Engineer: The target is the UPF0235 protein H6P80_02300 from Sphingomonadales: MSDGGKRRRAEAGASEIAALIGVDGRLRLRVTPHAKRDRLTVERDAPGGPRLRVWVIAVPEDGKANKAVVKLLAKALGKPKSALTIERGLTSRDKTIHIAGG

The starting nanobody, numbered sequentially along its chain, is: QVQLQESGGGLVQAGGSLRLSCAASGTTFSSYNMGWYRQAPGKERELVAGISIGGFATYADSVKSRFTISRDNAKNTVYLQMNSLKPEDTAVYYCAALDVSGSLRQYWGQGTQVTVSS

Co-folded model of the target and the binder:
């Protein structure tokens, strides 16, 4: 399946992701592990308001998906992985990440 | 250094409306995600509404459809239009800014009181 723009959801860019970060540095996520590819999209109609959808190839076991989520999001924001902490939802698909300011 | 100054708070009867303003100075406003938070006595501060540099607005479920956030980058001002106010909306409202050009530094105003009488 190539990204030809037909069936693929739009990827979220840095500014779209940043738009979801509260001024306290917190960002709501919904994670799908064991995906066909890594990707990020904005989900505007989510329960509780807009959030970031995150797909990672990594399996959910042994913290692998969590590590992949942090890596993918850090790259998208241009931040070191150490600036990102999963504060809630370590074992849940619904997560809150804190992103440290500089 | 960003400075934020809220205005427009006050006393209003339930069902009424208020418009809050937050003027930013000391920087170029267009690189900041802006937000309104509120805190009632004895409660934790909570997000009310946010607006991105691109104009994408988000709302807490409790205020959705009643409140509208907007920004005017030429005036370095963010607004919160509050309609159909309820006593539960009584709180100190804080303007907040997040630098999304790279630093993710946060700035807060001093707050403005909104009191909704029944």
């Amino acid at each position: 399946m190539s990204d030809g723009g037909k069936r693929r959801r739009a990827e979220a860019g840095a500014s779209e992701i940043a738009a979801l970060i509260g001024v306290d540095g917190r960002l709501r996520l919904r994670v799908t592990p064991h995906a066909k590819r890594d990707r990020l999209t904005v989900e505007r109609d989510a329960p509780g308001g807009p959030r970031l959808r995150v797909w990672v190839i990594a399996v959910p076991e042994d913290g692998k998906a969590n590590k992949a989520v942090v890596k993918l999001l850090a790259k998208a924001l241009g931040k070191p992985k150490s600036a990102l902490t999963i504060e809630r939802g370590l074992t849940s698909r619904d997560k809150t990440i804190h992103i440290a300011g500089g | 250094q960003v400075q934020l100054q809220e205005s427009g708070g006050g006393l209003v009867q339930a069902g009424g409306s208020l418009r809050l303003s937050c003027a930013a100075s000391g920087t170029t406003f267009s690189s900041y995600n802006m937000g309104w938070y509120r805190q009632a006595p004895g409660k934790e501060r909570e997000l009310v509404a946010g607006i991105s540099i691109g104009g994408f607005a988000t709302y807490a479920d409790s205020v959705k459809s009643r409140f509208t956030i907007s920004r005017d980058n030429a005036k370095n001002t963010v607004y919160l239009q509050m309609n159909s106010l309820k006593p539960e909306d009584t709180a100190v409202y804080y303007c907040a800014a997040l630098d999304v050009s790279g630093s993710l530094r946060q700035y807060w105003g001093q707050g403005t009181q909104v009191t909704v009488s029944s």

Analyst: None of these binders has been made or tested, so every structure and binding effect is a prediction.

Engineer: The first round is Thr58Asn in the binder's CDR2, where threonine rests against target Pro50. Would the complex be more or less stable?

Analyst: About equally stable, by prediction. Asparagine makes no lasting contact with the target, which suggests that this touch on Pro50 contributes little. The starting design remains the current lead.

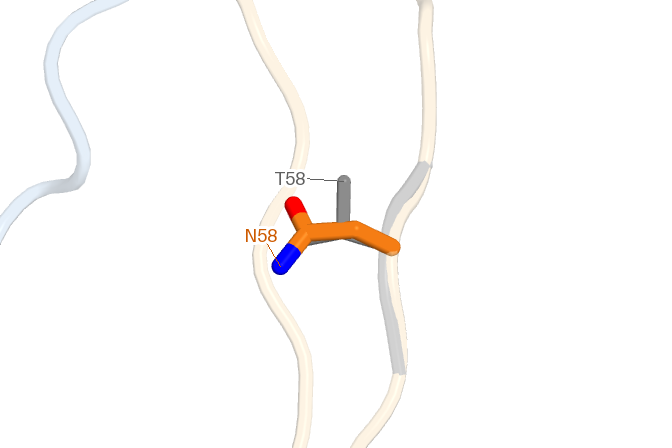
Thr58Asn, with the old side chain in gray and the new in orange; target residues, blue in close-ups, are too distant to appear here. Throughout, dashed lines are the polar contacts of just the one model drawn; a bond that most other predictions lack is treated as absent in the text.

Engineer: In CDR1, Asn33 hydrogen-bonds to the backbone of target Ala18. Is Asn33Ile likely to harm binding?

Analyst: Yes, the predicted harm is large, and the variant has no reliable placement on the target. Isoleucine's side chain cannot form hydrogen bonds, which probably matters beside exposed backbone.

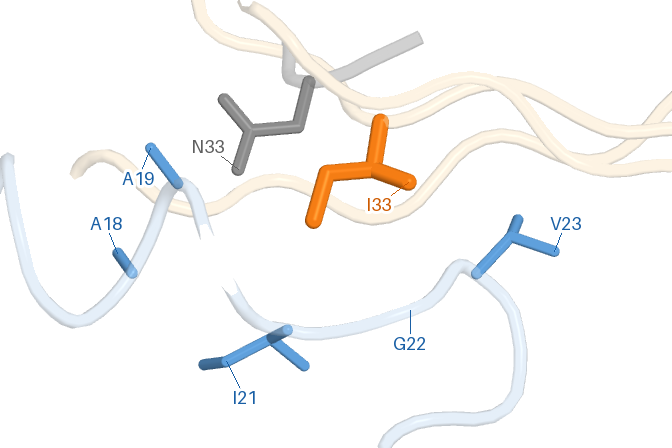
Asn33Ile beside target Ala18, Ala19 and Ile21.

Engineer: Leu104 in CDR3 packs against target Lys79 and Ile99. Does Leu104His leave binding intact?

Analyst: No, it is predicted to impair binding, and the binding arrangement becomes uncertain. Leucine suits isoleucine and the hydrocarbon stem of lysine; a polar ring presumably fits that greasy surface less well.

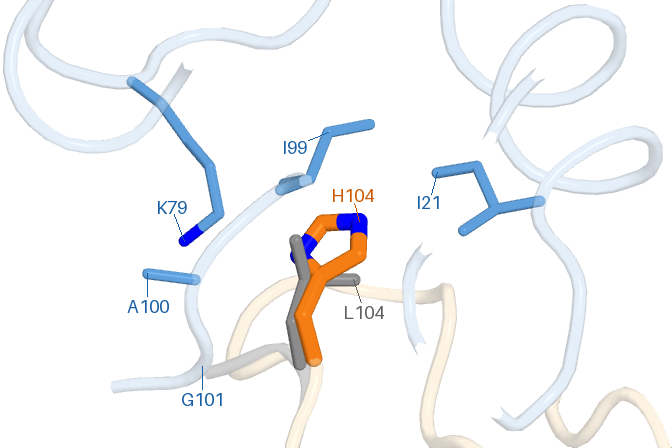
Leu104His with target Ile21, Lys79 and Ile99.

Engineer: Ala97 in CDR3 only grazes target Val23. What would Ala97Glu do to the stability of the complex?

Analyst: The modelled complex is much less stable, with no dependable docking. A longer, charged side chain may be hard to accommodate near valine, or may disturb the base of the binder's loop.

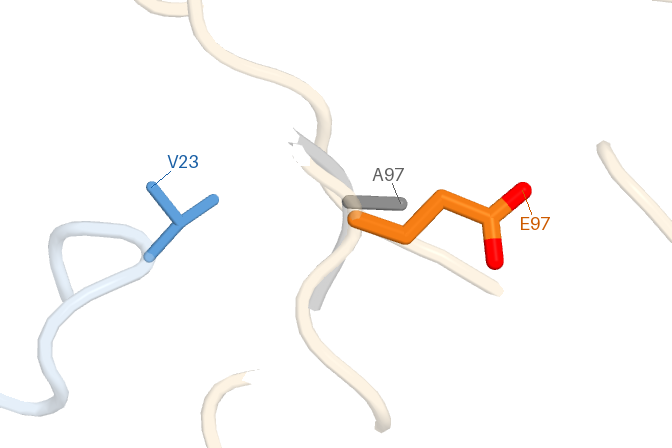
Ala97Glu near target Val23.

Engineer: Back to Asn33 and its bond to the target's Ala18 backbone. Is Asn33Tyr likely to be harmful?

Analyst: Yes, very harmful in the prediction, and no convincing complex emerges. Tyrosine can hydrogen-bond, but its hydroxyl sits beyond a bulky ring. Together with the isoleucine result, this suggests the site needs a polar group on a short side chain.

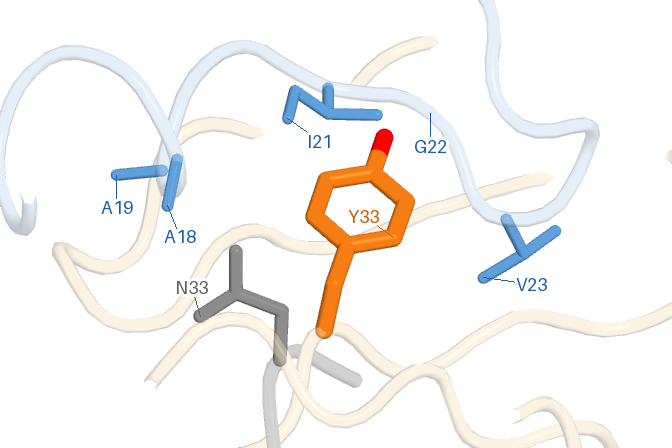
Asn33Tyr beside target Ala18, Ala19 and Ile21.

Engineer: Ser31 in CDR1 has no consistent contact with the target. Does binding survive Ser31Ile?

Analyst: Yes, and predicted binding improves, so this becomes the current lead. Isoleucine has no consistent contact either, leaving the gain unexplained by anything it touches. An effect on the loop's shape is possible.

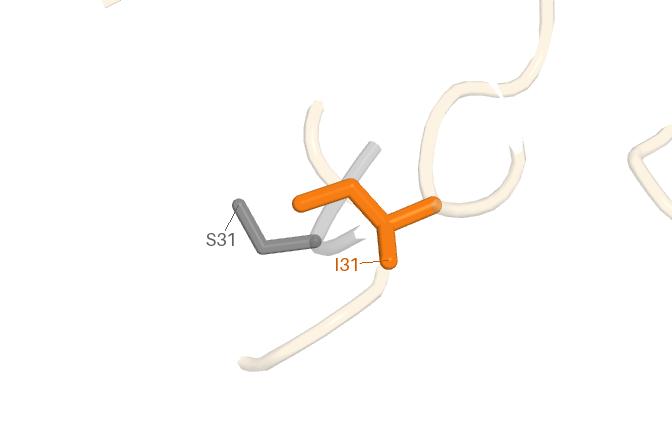
Ser31Ile, with no target residue near enough to show.

Engineer: In the current lead, Asn33 bonds to the backbone of target Ala19 and Ile21. Would Asn33Leu make the complex more or less stable?

Analyst: Far less stable, as computed, and the binder's position is unresolved. Leucine is close to asparagine in size and shape but lacks the amide, so compactness alone seems insufficient. The lead keeps its asparagine.

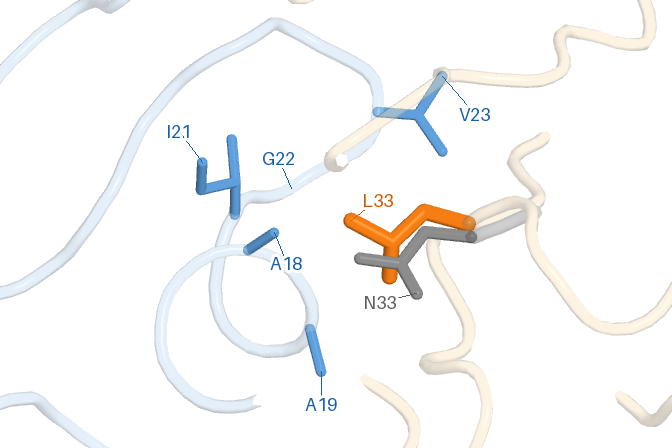
Asn33Leu near target Ala18, Ala19 and Ile21.

Engineer: Arg105 in CDR3 just brushes Gly101 and Gly102 at the end of the target chain. Should Arg105His be expected to hurt?

Analyst: No, it is likely beneficial, and it joins Ile31 in the current lead. Histidine packs against target Gly102. A compact, flat ring may settle onto glycine's exposed backbone more readily than a long, flexible arginine does.

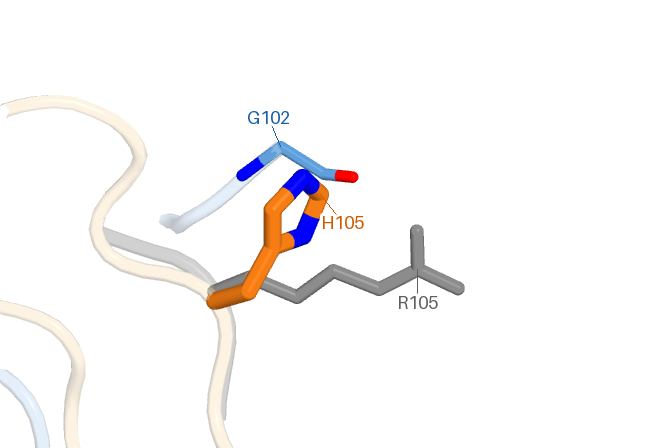
Arg105His beside target Gly102.

Engineer: Leu98 in CDR3 lies against target Ile21 and Val23. Is binding preserved with Leu98Asn?

Analyst: No, predicted binding is severely impaired, with no trustworthy pose. This reverses the swap at binder position 33: here the partners are hydrocarbon side chains, and a similarly sized amide is probably too polar for them.

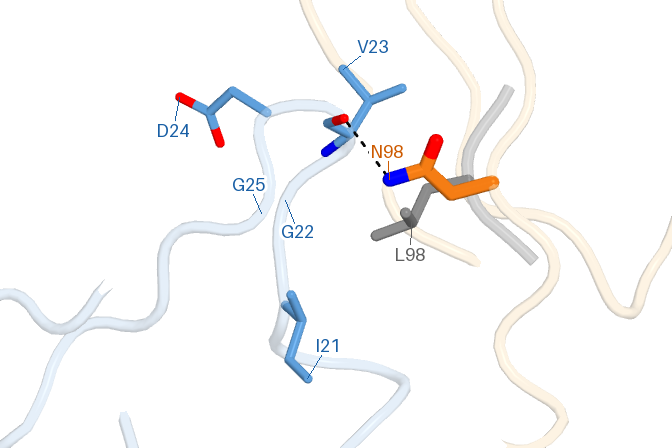
Leu98Asn with target Ile21 and Val23.

Engineer: The binder's own Gly102, in CDR3, makes only glancing contact with target Lys79. Would Gly102Ala raise or lower stability?

Analyst: It lowers predicted stability sharply. Alanine skims Lys79 just as glycine does, so that contact doesn't explain the drop. The loop may need a backbone turn that glycine adopts more easily.

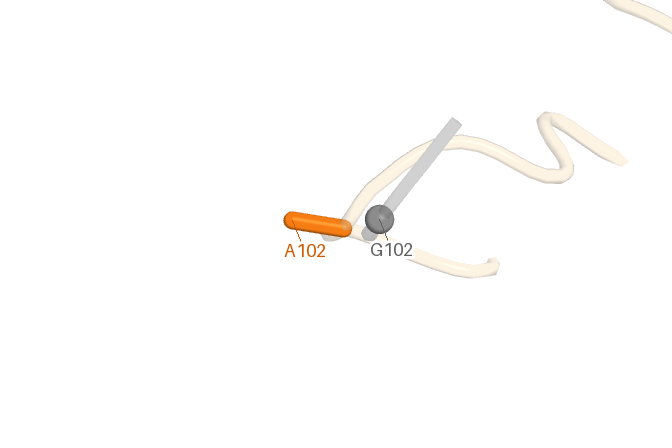
Binder Gly102Ala, with no target residue close enough to be drawn.

Engineer: Gly35 in CDR1 scarcely reaches target Val23. Is Gly35Tyr likely to damage binding?

Analyst: Yes, the expected damage is large, and the binder finds no clear seat. Glycine's lack of a side chain may leave room for the target loop carrying Val23, room that tyrosine would fill.

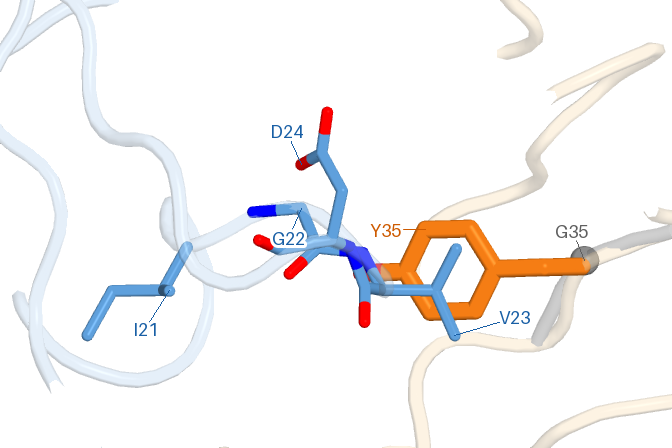
Gly35Tyr near target Ile21, Gly22, Val23 and Asp24.

Engineer: Phe56 in CDR2 packs against target Gly49 and Pro50. Does Phe56Tyr leave binding intact?

Analyst: Yes, essentially untouched in the model. The ring keeps that packing, and tyrosine adds a hydrogen bond to the backbone of target Gly48. The bond brings no clear gain, perhaps because water is an equally good partner there. Phenylalanine stays in the current lead.

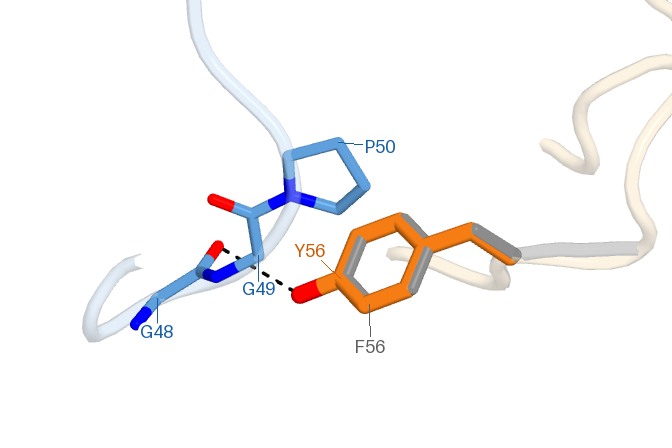
Phe56Tyr with target Gly48, Gly49 and Pro50.

Engineer: Val100 in CDR3 sits against Ala18 and Ala19 on a target helix. With Val100Phe, is the complex more or less stable?

Analyst: Much less stable, the prediction says, and its geometry is in doubt. Both side chains are hydrophobic, so size or shape is the likely problem: valine can nestle close to the alanines, whereas a ring may hold the surfaces apart.

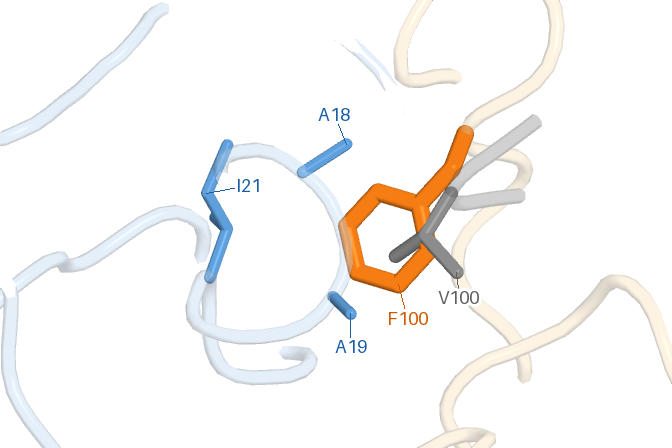
Val100Phe with target Ala18, Ala19 and Ile21.

Engineer: Gln106 in CDR3 hydrogen-bonds to the backbone of target Val23. Is Gln106Arg likely to be detrimental?

Analyst: No, it is predicted to help, and the current lead takes it on alongside Ile31 and His105. Arginine bonds to the backbone of both Val23 and Asp24 and packs against Asp24, as the binder's framework Tyr37 now does too. Its reach and hydrogen-bond donors probably suit this loop. The positive charge may also favor the nearby aspartate, though the modelled bonds go to backbone.

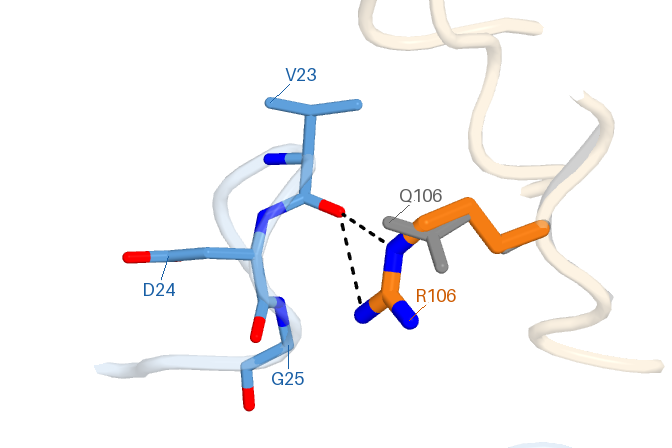
Gln106Arg with target Val23, Asp24 and Gly25.

Engineer: Returning to Leu98, packed against target Ile21 and Val23, does binding hold up with Leu98Asp?

Analyst: No, computed binding suffers heavily, and no well-defined complex results. Aspartate is polar like asparagine and also carries a charge, which would be costly to bury against hydrophobic residues.

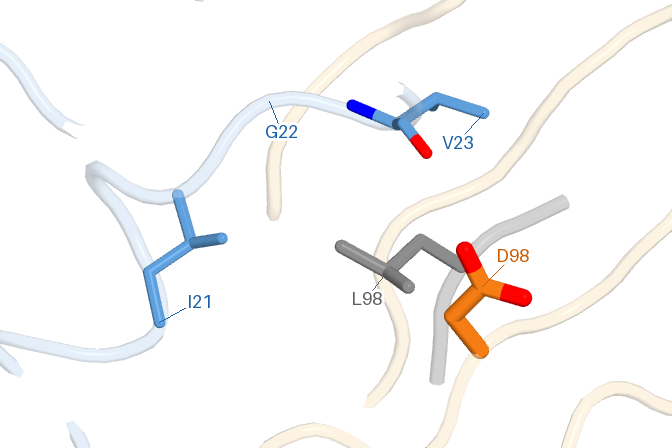
Leu98Asp with target Ile21, Gly22 and Val23.

Engineer: And Leu98His, facing the same target pair? More stable or less?

Analyst: Far less stable by prediction, again without a credible pose. Histidine offers more bulk than asparagine or aspartate but is still polar. All three results point to a need for nonpolar packing, so Leu98 stays.

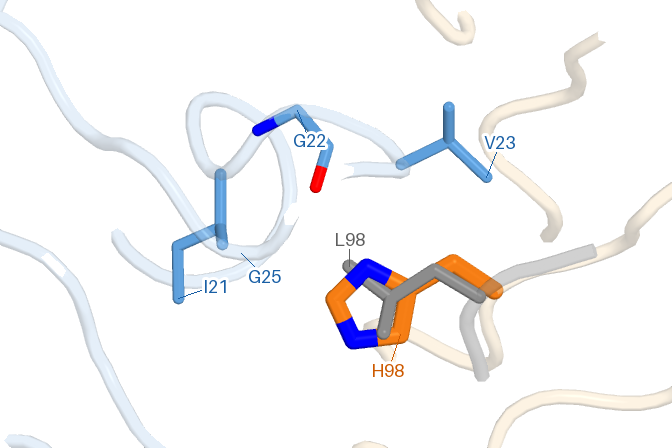
Leu98His with target Ile21, Gly22 and Val23.

Engineer: Is Phe56Leu likely to harm binding, given that the phenylalanine covers target Gly49 and Pro50?

Analyst: Yes, the predicted loss is large. Leucine still packs against Pro50 but loses Gly49. Elsewhere, binder Val100 loses target Ala19, while binder Tyr37 gains packing on Val23 and a bond to the Asp24 backbone, hinting that the binder shifts. Since tyrosine is tolerated, a broad aromatic face seems to matter more than hydrophobicity alone.

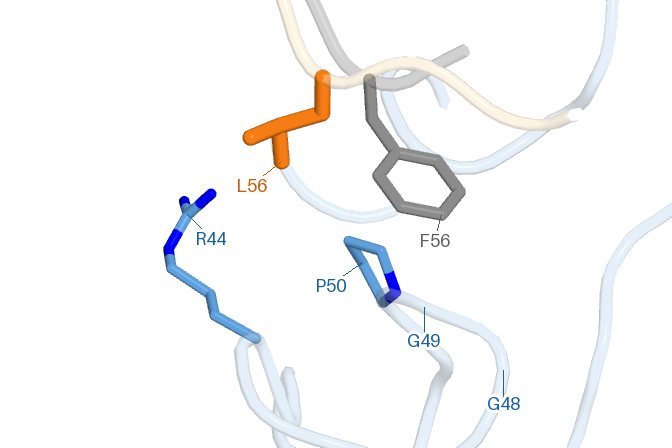
Phe56Leu with target Gly48, Gly49 and Pro50.

Engineer: Gly50 in CDR2 lightly touches target Val23. Does Gly50Tyr leave binding intact?

Analyst: No, it is expected to impair binding badly, and the docking is unreliable. As at binder position 35, a large ring probably crowds the space that receives the target loop.

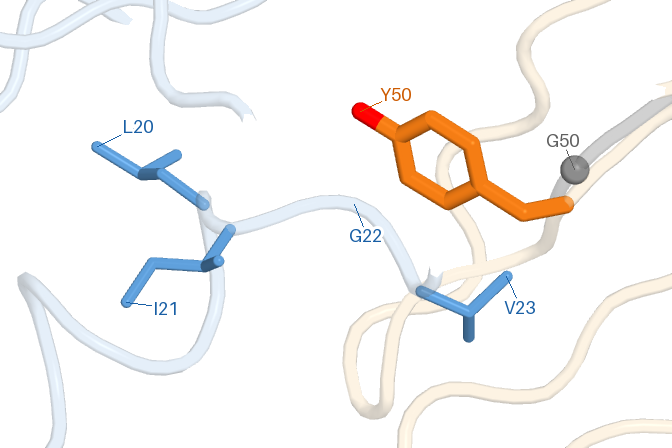
Gly50Tyr near target Leu20, Ile21, Gly22 and Val23.

Engineer: Which design comes out best overall?

Analyst: The one carrying Ser31Ile/Arg105His/Gln106Arg. Its predicted binding is far better than the starting design's, and its interface is modelled with confidence. Its sequence is: QVQLQESGGGLVQAGGSLRLSCAASGTTFSIYNMGWYRQAPGKERELVAGISIGGFATYADSVKSRFTISRDNAKNTVYLQMNSLKPEDTAVYYCAALDVSGSLHRYWGQGTQVTVSS

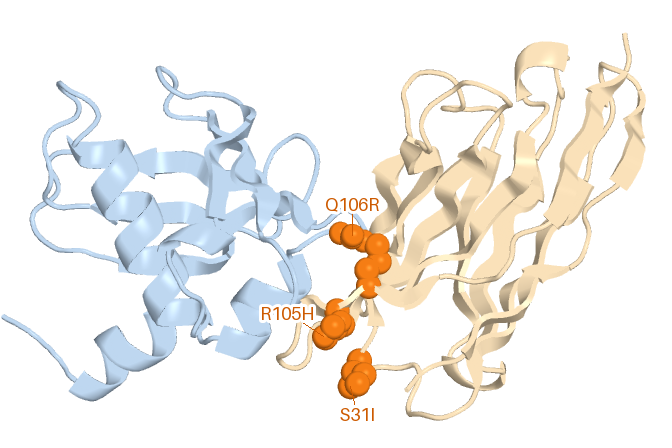
The final complex, with the target pale blue, the binder pale orange and the side chains that differ from the start as orange spheres.

Engineer: So what does this target want from a binder?

Analyst: The predictions favor nonpolar packing combined with hydrogen bonds to the target's backbone, centered on the stretch from Ala18 to Asp24. For packing, they favor the binder's Leu98 against Ile21 and Val23, a compact Val100 against Ala18 and Ala19, and Leu104 against Ile21, Lys79 and Ile99. Binder position 56 prefers an aromatic ring, phenylalanine or tyrosine, over target Gly49 and Pro50.

For hydrogen bonds, they favor the binder's short amide Asn33 at Ala19 and Ile21, Arg106 at Val23 and Asp24, and His105, which both packs against and bonds to target Gly102 in the final model. The binder's Ser103, Tyr37, Leu47 and Ile53 also make contact, but no replacement probes their importance. Ile31 is favored without an evident contact, and position 58 accepts threonine or asparagine.

The predictions argue against polar side chains at binder positions 98 and 104, hydrophobic or bulky ones at 33, leucine at 56, glutamate at 97, and large rings at 35, 50 and 100. They also favor keeping the binder's Gly102, where even an added methyl group is costly in the model.